# Editing a minibinder against a CobQ/CobB/MinD/ParA domain protein

The starting design was a 64-residue minibinder, modelled with one of its strands lying along a strand of its target, a CobQ/CobB/MinD/ParA nucleotide binding domain-containing protein from Gammaproteobacteria.

Target: MIYLIAGRKGGSGKSTVTMNLGVALAHDKQDVIIVDADKQSSSSTWVLERSRYQKDLPKIHCVAKYDDISDSLEDLDSRYGCVLVDPAGRDSEEMRSAMTVAHVLIVPLRPSQLDLDTVPELMKIIKDSKRINPRLKVLSVLSICPTNPIINEISDAKEYLSEFPEINLLDSIICDRKIYRDCVSDGLGVLESKTSSESAKKAKQEIVNFKNEVMSYGH

Starting design: MSDAYDLLDSDIPVYLPDGSQISPEQREALTVFRLDDDGPHIPVLDDDIFHRVDRDENGDFHVQ

In silico complex, binder last:
Amino acid sequence: MIYLIAGRKGGSGKSTVTMNLGVALAHDKQDVIIVDADKQSSSSTWVLERSRYQKDLPKIHCVAKYDDISDSLEDLDSRYGCVLVDPAGRDSEEMRSAMTVAHVLIVPLRPSQLDLDTVPELMKIIKDSKRINPRLKVLSVLSICPTNPIINEISDAKEYLSEFPEINLLDSIICDRKIYRDCVSDGLGVLESKTSSESAKKAKQEIVNFKNEVMSYGH
Amino acid sequence: MSDAYDLLDSDIPVYLPDGSQISPEQREALTVFRLDDDGPHIPVLDDDIFHRVDRDENGDFHVQ
């Protein structure tokens, strides 16, 4: 299965989603490879840190590849159970070529005007890609969400996104939590954190719920 | 792609520029590569640079 994660660089939690989904799938005994199609090499750096300092954890492979990656993705899909694609931004050659062969597109969106205003243009790209790749499943997850229960940004974002029938908005959300950032620095996902705080427990549950929902569309 | 898989999933020797073989620990930790048009590049030297690997006549890998 080819999972394409497409979002704003540094703003929507794209790397957090990629790394934590990869970790969750690796703990489920899946063969996972990350395709790092971003020249800043954030995924490659994370996997290298993991392999150097986290030797007792499940292995995750990583390949850096650029430009038209479609043939490489199809070859990797024949050899790995899960191929996670982390492209630079939404309008890259890597992202567009990956969208022609992907099984699942995952779009992390903050429940903010900045991210939500990008959805209409994204829908044009998705519709064009579905003409070439009609099997493509399009999922969205609200990411970097506030933990304050009196903020209604999440419900407002869900209402807005309900206007786009091509997007399957997940029930799962991923909140803004320090543990997500701390784990990235250590070559970890949150499921591998030994921290026992309430925020850590909630982050782990968020990732389990997210992985289970994503897998329900991949099978 | 066959060179990439042989780097990840085989015991094929990988030699450094000084002619020594990478350590067993380095071989086991080899989980990241960059695939360019001229072939795979790996980060096994302490300079944080991805270096091209080539096969010799015996099929063994040599870091450039």
């Amino acid at each position: 299965m080819i999972y394409l994660i497409a979002g704003r660089k540094g703003g929507s939690g794209k790397s957090t989603v990629t790394m934590n989904l990869g970790v969750a799938l690796a703990h489920d005994k899946q063969d996972v490879i990350i395709v790092d199609a971003d020249k800043q090499s954030s995924s490659s750096t994370w996997v290298l840190e993991r392999s150097r300092y986290q030797k007792d954890l499940p292995k995750i492979h990583c390949v850096a590849k650029y430009d038209d990656i479609s043939d490489s993705l199809e070859d990797l899909d024949s050899r790995y159970g899960c191929v996670l694609v982390d492209p630079a931004g939404r309008d890259s050659e890597e992202m567009r070529s990956a969208m022609t062969v992907a099984h699942v597109l995952i779009v992390p969106l903050r429940p903010s005007q900045l991210d939500l205003d990008t959805v209409p243009e994204l829908m044009k790209i998705i519709k064009d890609s579905k003409r070439i790749n009609p099997r493509l499943k399009v999922l969205s997850v609200l990411s970097i969400c506030p933990t304050n229960p009196i903020i209604n940004e999440i419900s407002d974002a869900k209402e807005y996104l309900s206007e786009f029938p091509e997007i399957n908005l997940l029930d799962s959300i991923i909140c803004d939590r320090k543990i997500y950032r701390d784990c990235v620095s250590d070559g970890l996902g949150v499921l591998e954190s030994k921290t026992s705080s309430e925020s850590a427990k909630k982050a782990k549950q968020e990732i389990v719920n997210f992985k289970n929902e994503v897998m329900s569309y991949g099978h | 792609m066959s060179d990439a898989y042989d780097l990840l999933d085989s015991d094929i020797p990988v030699y450094l520029p000084d002619g020594s073989q990478i350590s067993p620990e380095q071989r086991e930790a080899l989980t990241v590569f960059r695939l360019d048009d001229d072939g795979p590049h790996i980060p096994v030297l302490d300079d944080d640079i991805f270096h091209r690997v080539d096969r010799d006549e015996n099929g063994d890998f040599h870091v450039q």

Binder residues T31 to L35 formed the centre of the interface, with backbone hydrogen bonds to target C62 and A64. On one flank, the binder's M1 and first helix met target H61 and the helix bearing D75, L76 and R79. Elsewhere, its second helix reached target S51 and K59, and binder D48 formed a salt bridge with target R52.

All structures and outcomes here were computed by a predictive model, and none was checked by experiment. Each mutant was built from, and compared with, the best design so far, called the incumbent.

## 1. V32W

Putting tryptophan in place of binder V32 lowered predicted affinity. The valine, on the binder's first strand, had nestled against target C62 and the helical residues S44, V47 and L48. The mutant could not be placed reliably on the target, which suggests that an indole was too bulky for the space between strand and helix.

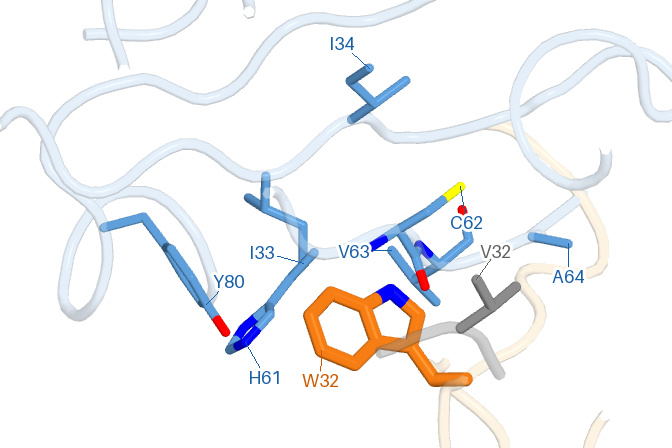
V32W overlaid on the incumbent's pose, with the old side chain in gray, the new one in orange and target residues, including H61, C62 and V63, in blue. Only one of the repeated predictions is pictured each time, with dashes for its possible hydrogen bonds; a bond that most other predictions lack is treated as absent in the text.

## 2. L35K

Predicted affinity was lower with L35K. Further along the same binder strand, leucine had rested against target K65 while its backbone paired with A64. No dependable binding mode emerged for the mutant. Lysine may have suffered from bringing a positive charge near K65, or simply from replacing a hydrophobic side chain.

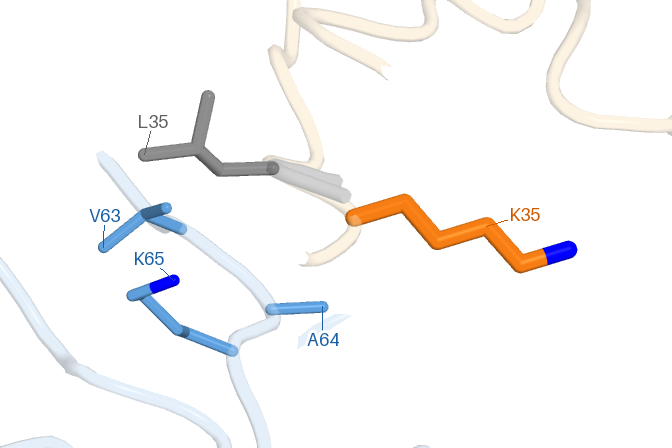
L35K overlaid on the incumbent's pose, beside target V63, A64 and K65.

## 3. Y5W and T31I

Together, Y5W and T31I gave lower predicted affinity. Y5, in the binder's first helix, had hydrogen-bonded to target D75 and leaned on D75, L76 and R79. T31, in the loop before the binder's strand, had touched target S51 and H61 and paired with the C62 backbone. Both edits traded a hydroxyl for bulk, but the mutant's position was uncertain and neither edit could be blamed alone.

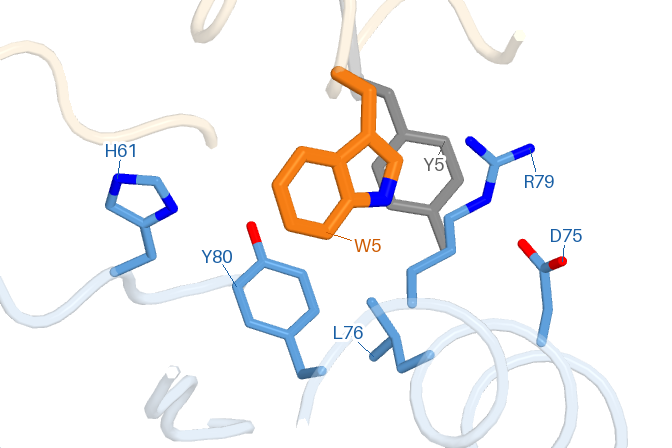
Y5W superimposed on the incumbent's pose, near target D75, L76, R79 and Y80.

## 4. E28F and V32A

The pair E28F and V32A left predicted affinity about the same, so the incumbent stayed. In the binder's second helix, F28 kept the backbone hydrogen bond to target K59 and added packing against K55 and K59. Binder A32 still reached target L48 and C62 but lost S44 and V47, and binder Y5 lost its bond to the target D75 backbone. Gains and losses may have cancelled, or each may have mattered little.

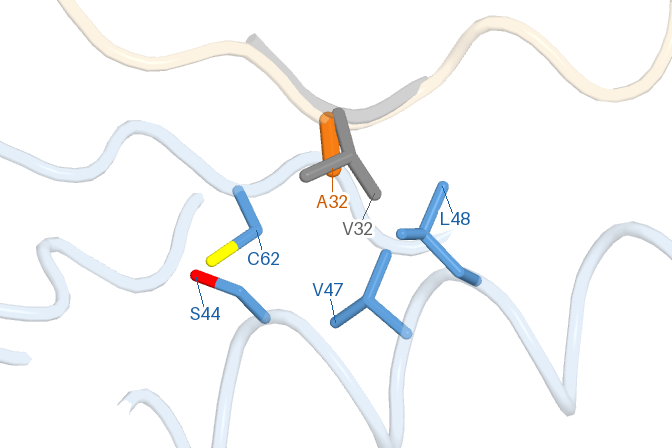
V32A with target S44, V47, L48 and C62.

## 5. L35R

Arginine at binder position 35 reduced predicted affinity. Where leucine had lain against target K65, this mutant offered no trustworthy contacts to compare. Both lysine and arginine had now fared worse here, consistent with a preference for an uncharged group beside the hydrocarbon stem of K65.

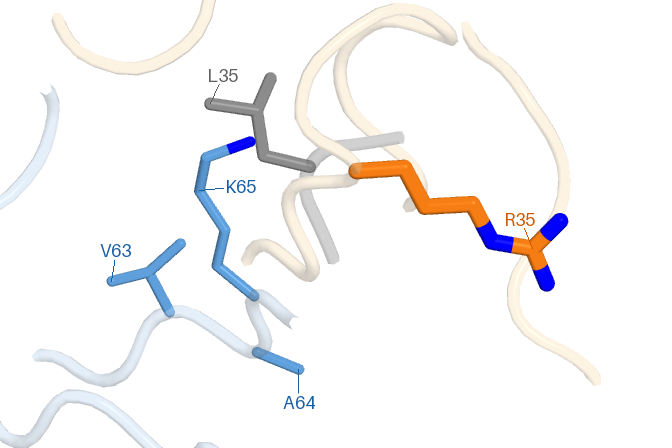
L35R overlaid on the incumbent's pose, with target V63, A64 and K65.

## 6. Y5Q and L35D

The mutant carrying Y5Q and L35D had lower predicted affinity. It gave up the ring that met the target's D75 helix and the leucine that met target K65, and its placement was unresolved. Aspartate might have been expected to attract K65, so the result hints that position 35 needed hydrophobic packing more than either charge, although Y5Q could also have caused the drop.

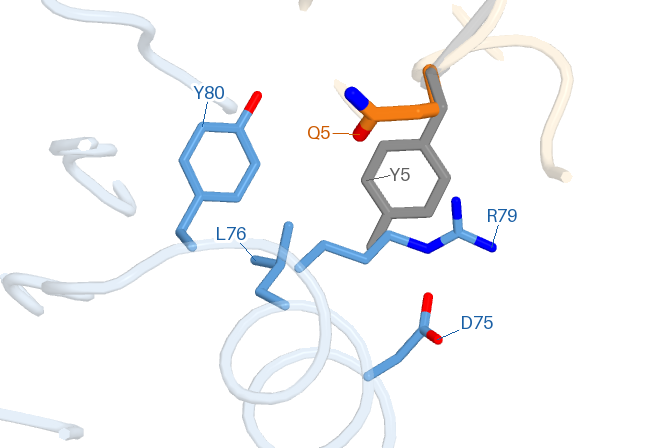
Y5Q superimposed on the incumbent's pose, beside target D75, L76, R79 and Y80.

## 7. D9N

D9N raised predicted affinity, and the mutant became the incumbent. In the binder's first helix, aspartate had only grazed target H61 and Y80, whereas asparagine formed a hydrogen bond to Y80. A neutral amide costs less to pull out of water than a carboxylate, which may have suited this aromatic patch. The gain came even though binder Y5 lost its hydrogen bonds and packing with target D75.

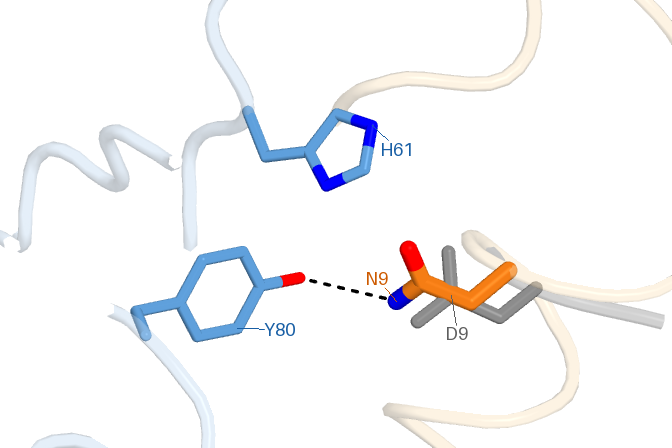
D9N with target H61 and Y80.

## 8. F33W

Predicted affinity fell steeply with F33W. F33 sat in the middle of the binder's strand, its backbone bonded to target C62 and A64 and its ring against V63. The mutant found no convincing fit. A larger ring may have crowded the site where the two strands paired.

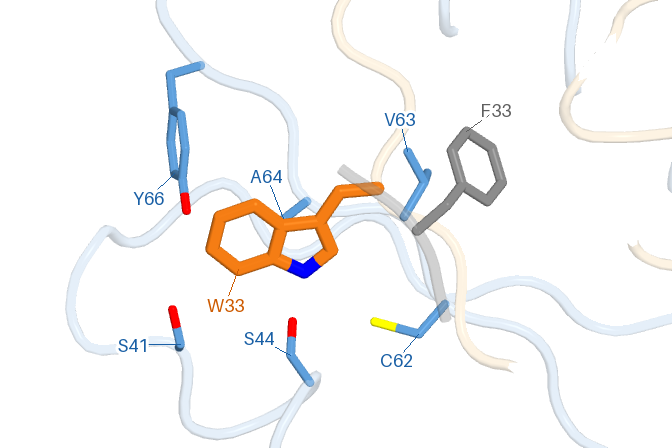
F33W overlaid on the incumbent's pose, among target S44, C62, V63, A64 and Y66.

## 9. F33Y and R34A

Combining F33Y with R34A made predicted affinity much lower. One edit added a hydroxyl to the ring beside target V63, and the other removed the long side chain that had lain against target A64 and Y66. Either could have unsettled the binder's strand, but the modelled complex was too uncertain to interpret, and the two effects could not be separated.

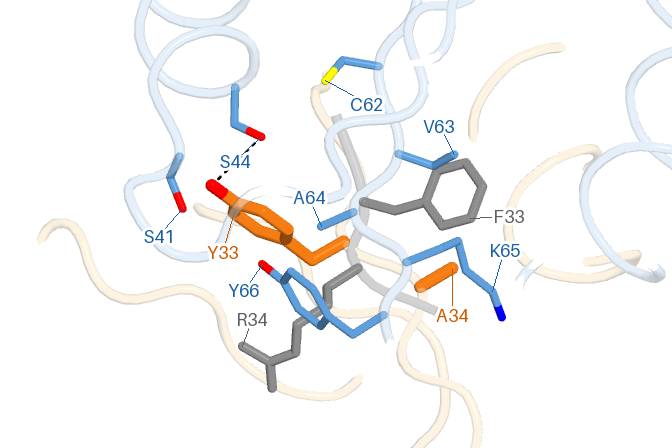
F33Y and R34A with target residues including C62, V63, A64 and Y66.

## 10. D48N

With D48N, predicted affinity was much higher, and the edit joined D9N in the incumbent. Binder D48, in a loop, had paired with target R52 in the starting design but had no consistent contact once D9N was present. Asparagine made a hydrogen bond to R52, and binder P43 came to rest on target L48. Giving up a negative charge near arginine might seem costly, but the neutral amide may have let this region settle better against the target helix.

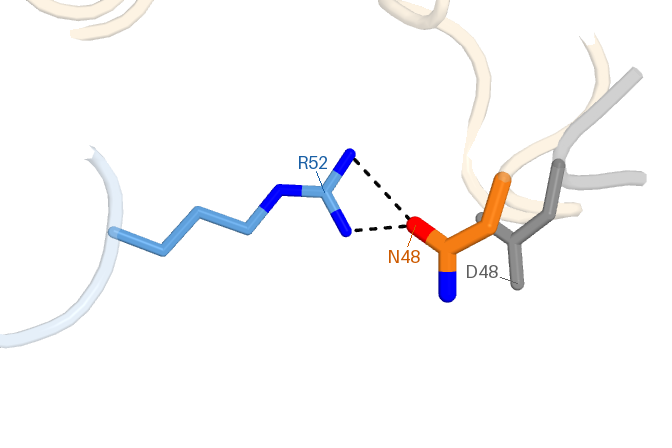
D48N with target R52.

## 11. L8Y

L8Y sharply lowered predicted affinity. In the binder's first helix, tyrosine kept leucine's contact with target H61 and added a hydrogen bond to the C62 backbone, while binder P43 lost its contact with target L48. The longer side chain may have shifted the binder enough to spoil packing elsewhere, a cost the extra hydrogen bond would not necessarily repay.

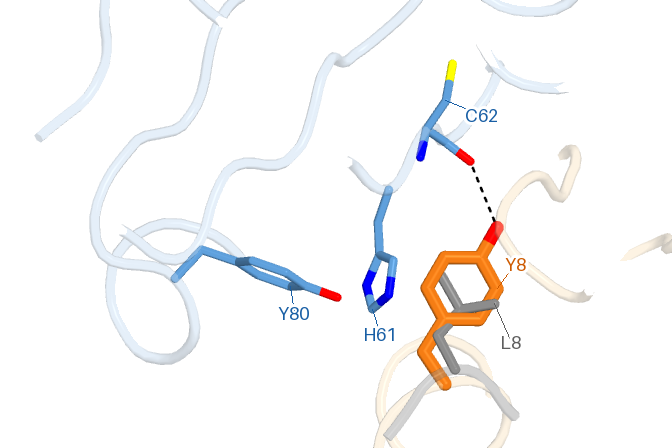
L8Y with target H61, C62 and Y80.

## 12. I22L and F33V

Predicted affinity rose when I22L and F33V were made together, and both were carried forward. Binder position 22, in a loop, had no lasting contact with the target before or after. V33 preserved the backbone bonds to target C62 and A64 but no longer touched V63, which binder L35 now reached instead. Valine is compact and favors strands, so it may have eased the pairing, though a contribution from I22L could not be excluded.

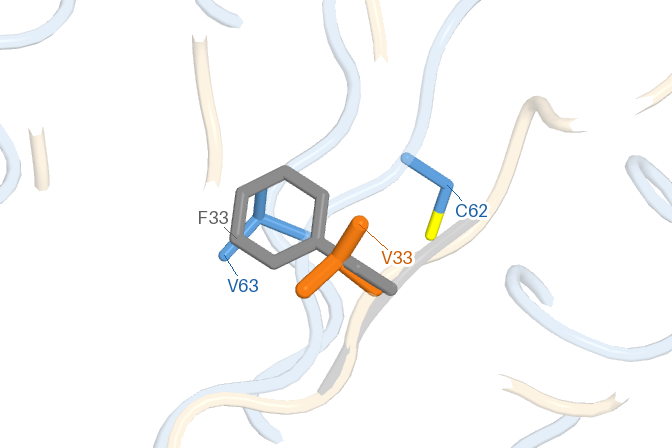
F33V with target C62 and V63.

## 13. E28P

E28P made little difference to predicted affinity and was not kept. In the incumbent, binder E28 met target K59 through packing, a salt bridge and a backbone hydrogen bond. Proline retained only the backbone bond, suggesting that the side-chain contacts contributed little, as is common for salt bridges exposed to water.

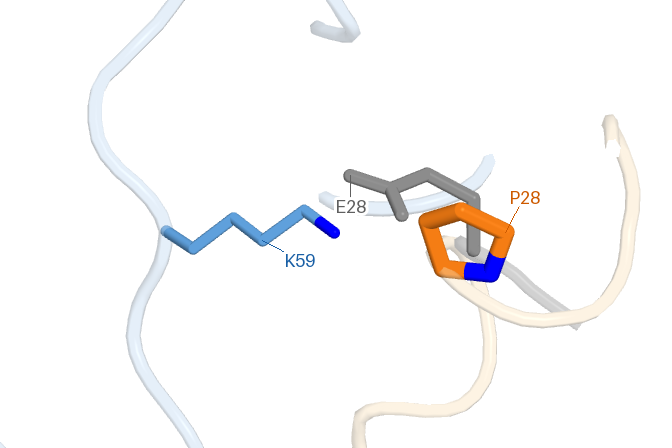
E28P with target K59.

## 14. Y5F and Q26R

After Y5F and Q26R, predicted affinity was essentially unchanged, and the incumbent stood. Binder F5 lay against target R79 and Y80 just as tyrosine had, so the hydroxyl appeared dispensable at this stage. Position 26, in the binder's second helix, did not engage the target consistently as either glutamine or arginine.

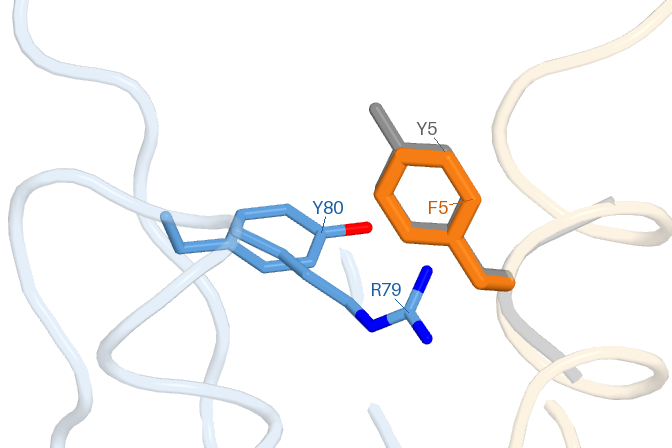
Y5F with target R79 and Y80.

## 15. V33W

Replacing binder V33 with tryptophan gave much lower predicted affinity. W33 kept the backbone bonds to target C62 and A64 and touched V63, but binder R34 lost target Y66 and binder L35 lost target V63. The indole seemed to gain its contact at its neighbours' expense, in keeping with the earlier F33W result.

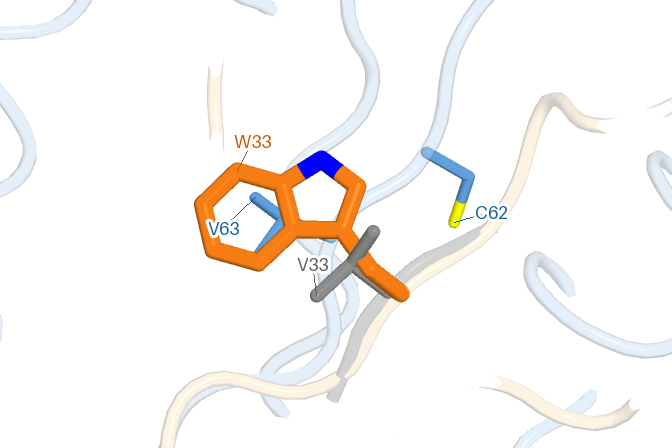
V33W with target C62 and V63.

## 16. E28K and V32E

A large drop in predicted affinity followed E28K and V32E. The first reversed the charge facing target K59, and the second put a carboxylate where valine had met target V47, L48 and C62. The mutant had no reliable docked structure. Since position 28 had tolerated proline, burying a charge at 32 was the likelier cause, but neither edit was tested alone.

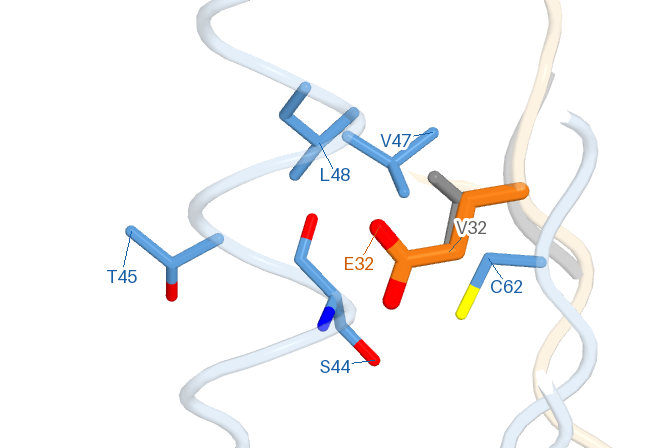
V32E overlaid on the incumbent's pose, near target S44, V47, L48 and C62.

## The final design and what the target wants

The best design was mutant 12, which carried D9N, I22L, F33V and D48N. Its predicted affinity was much higher than the starting design's, and its interface was modelled with confidence.

Final design: MSDAYDLLNSDIPVYLPDGSQLSPEQREALTVVRLDDDGPHIPVLDDNIFHRVDRDENGDFHVQ

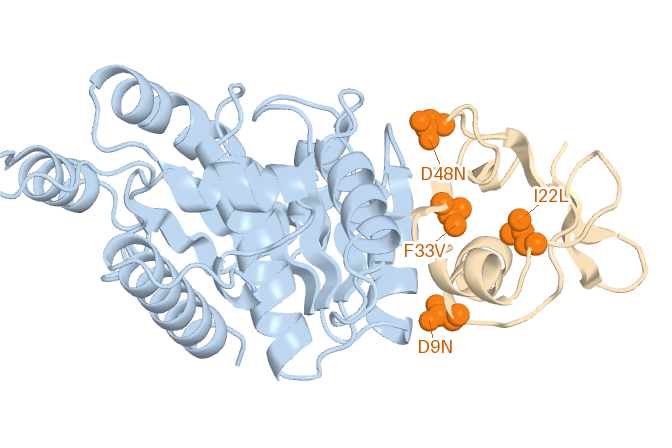
The final complex, with the target in pale blue, the binder in pale orange and the side chains that differ from the start as orange spheres.

The predictions favored a binder that paired its backbone at positions 31, 33 and 35 with target C62 and A64. Along that stretch, they favored a compact hydrophobic residue at 32 facing target V47 and L48, and leucine at 35 against target V63 and K65. The best design had valine at 33, introduced alongside I22L, and kept R34 against target Y66.

On the flanks, the predictions preferred asparagine to aspartate at binder positions 9 and 48, where it hydrogen-bonded to target Y80 and R52 respectively. Leucine suited binder position 8 beside target H61, tyrosine or phenylalanine served at 5, and position 28 could do without its salt bridge.

The binder edits to avoid, by these predictions, were tryptophan at 32 or 33, tyrosine at 8 and a positive charge at 35. Acidic residues at 32 or 35 and tyrosine at 33 also looked unfavorable, though each was seen only with a second edit.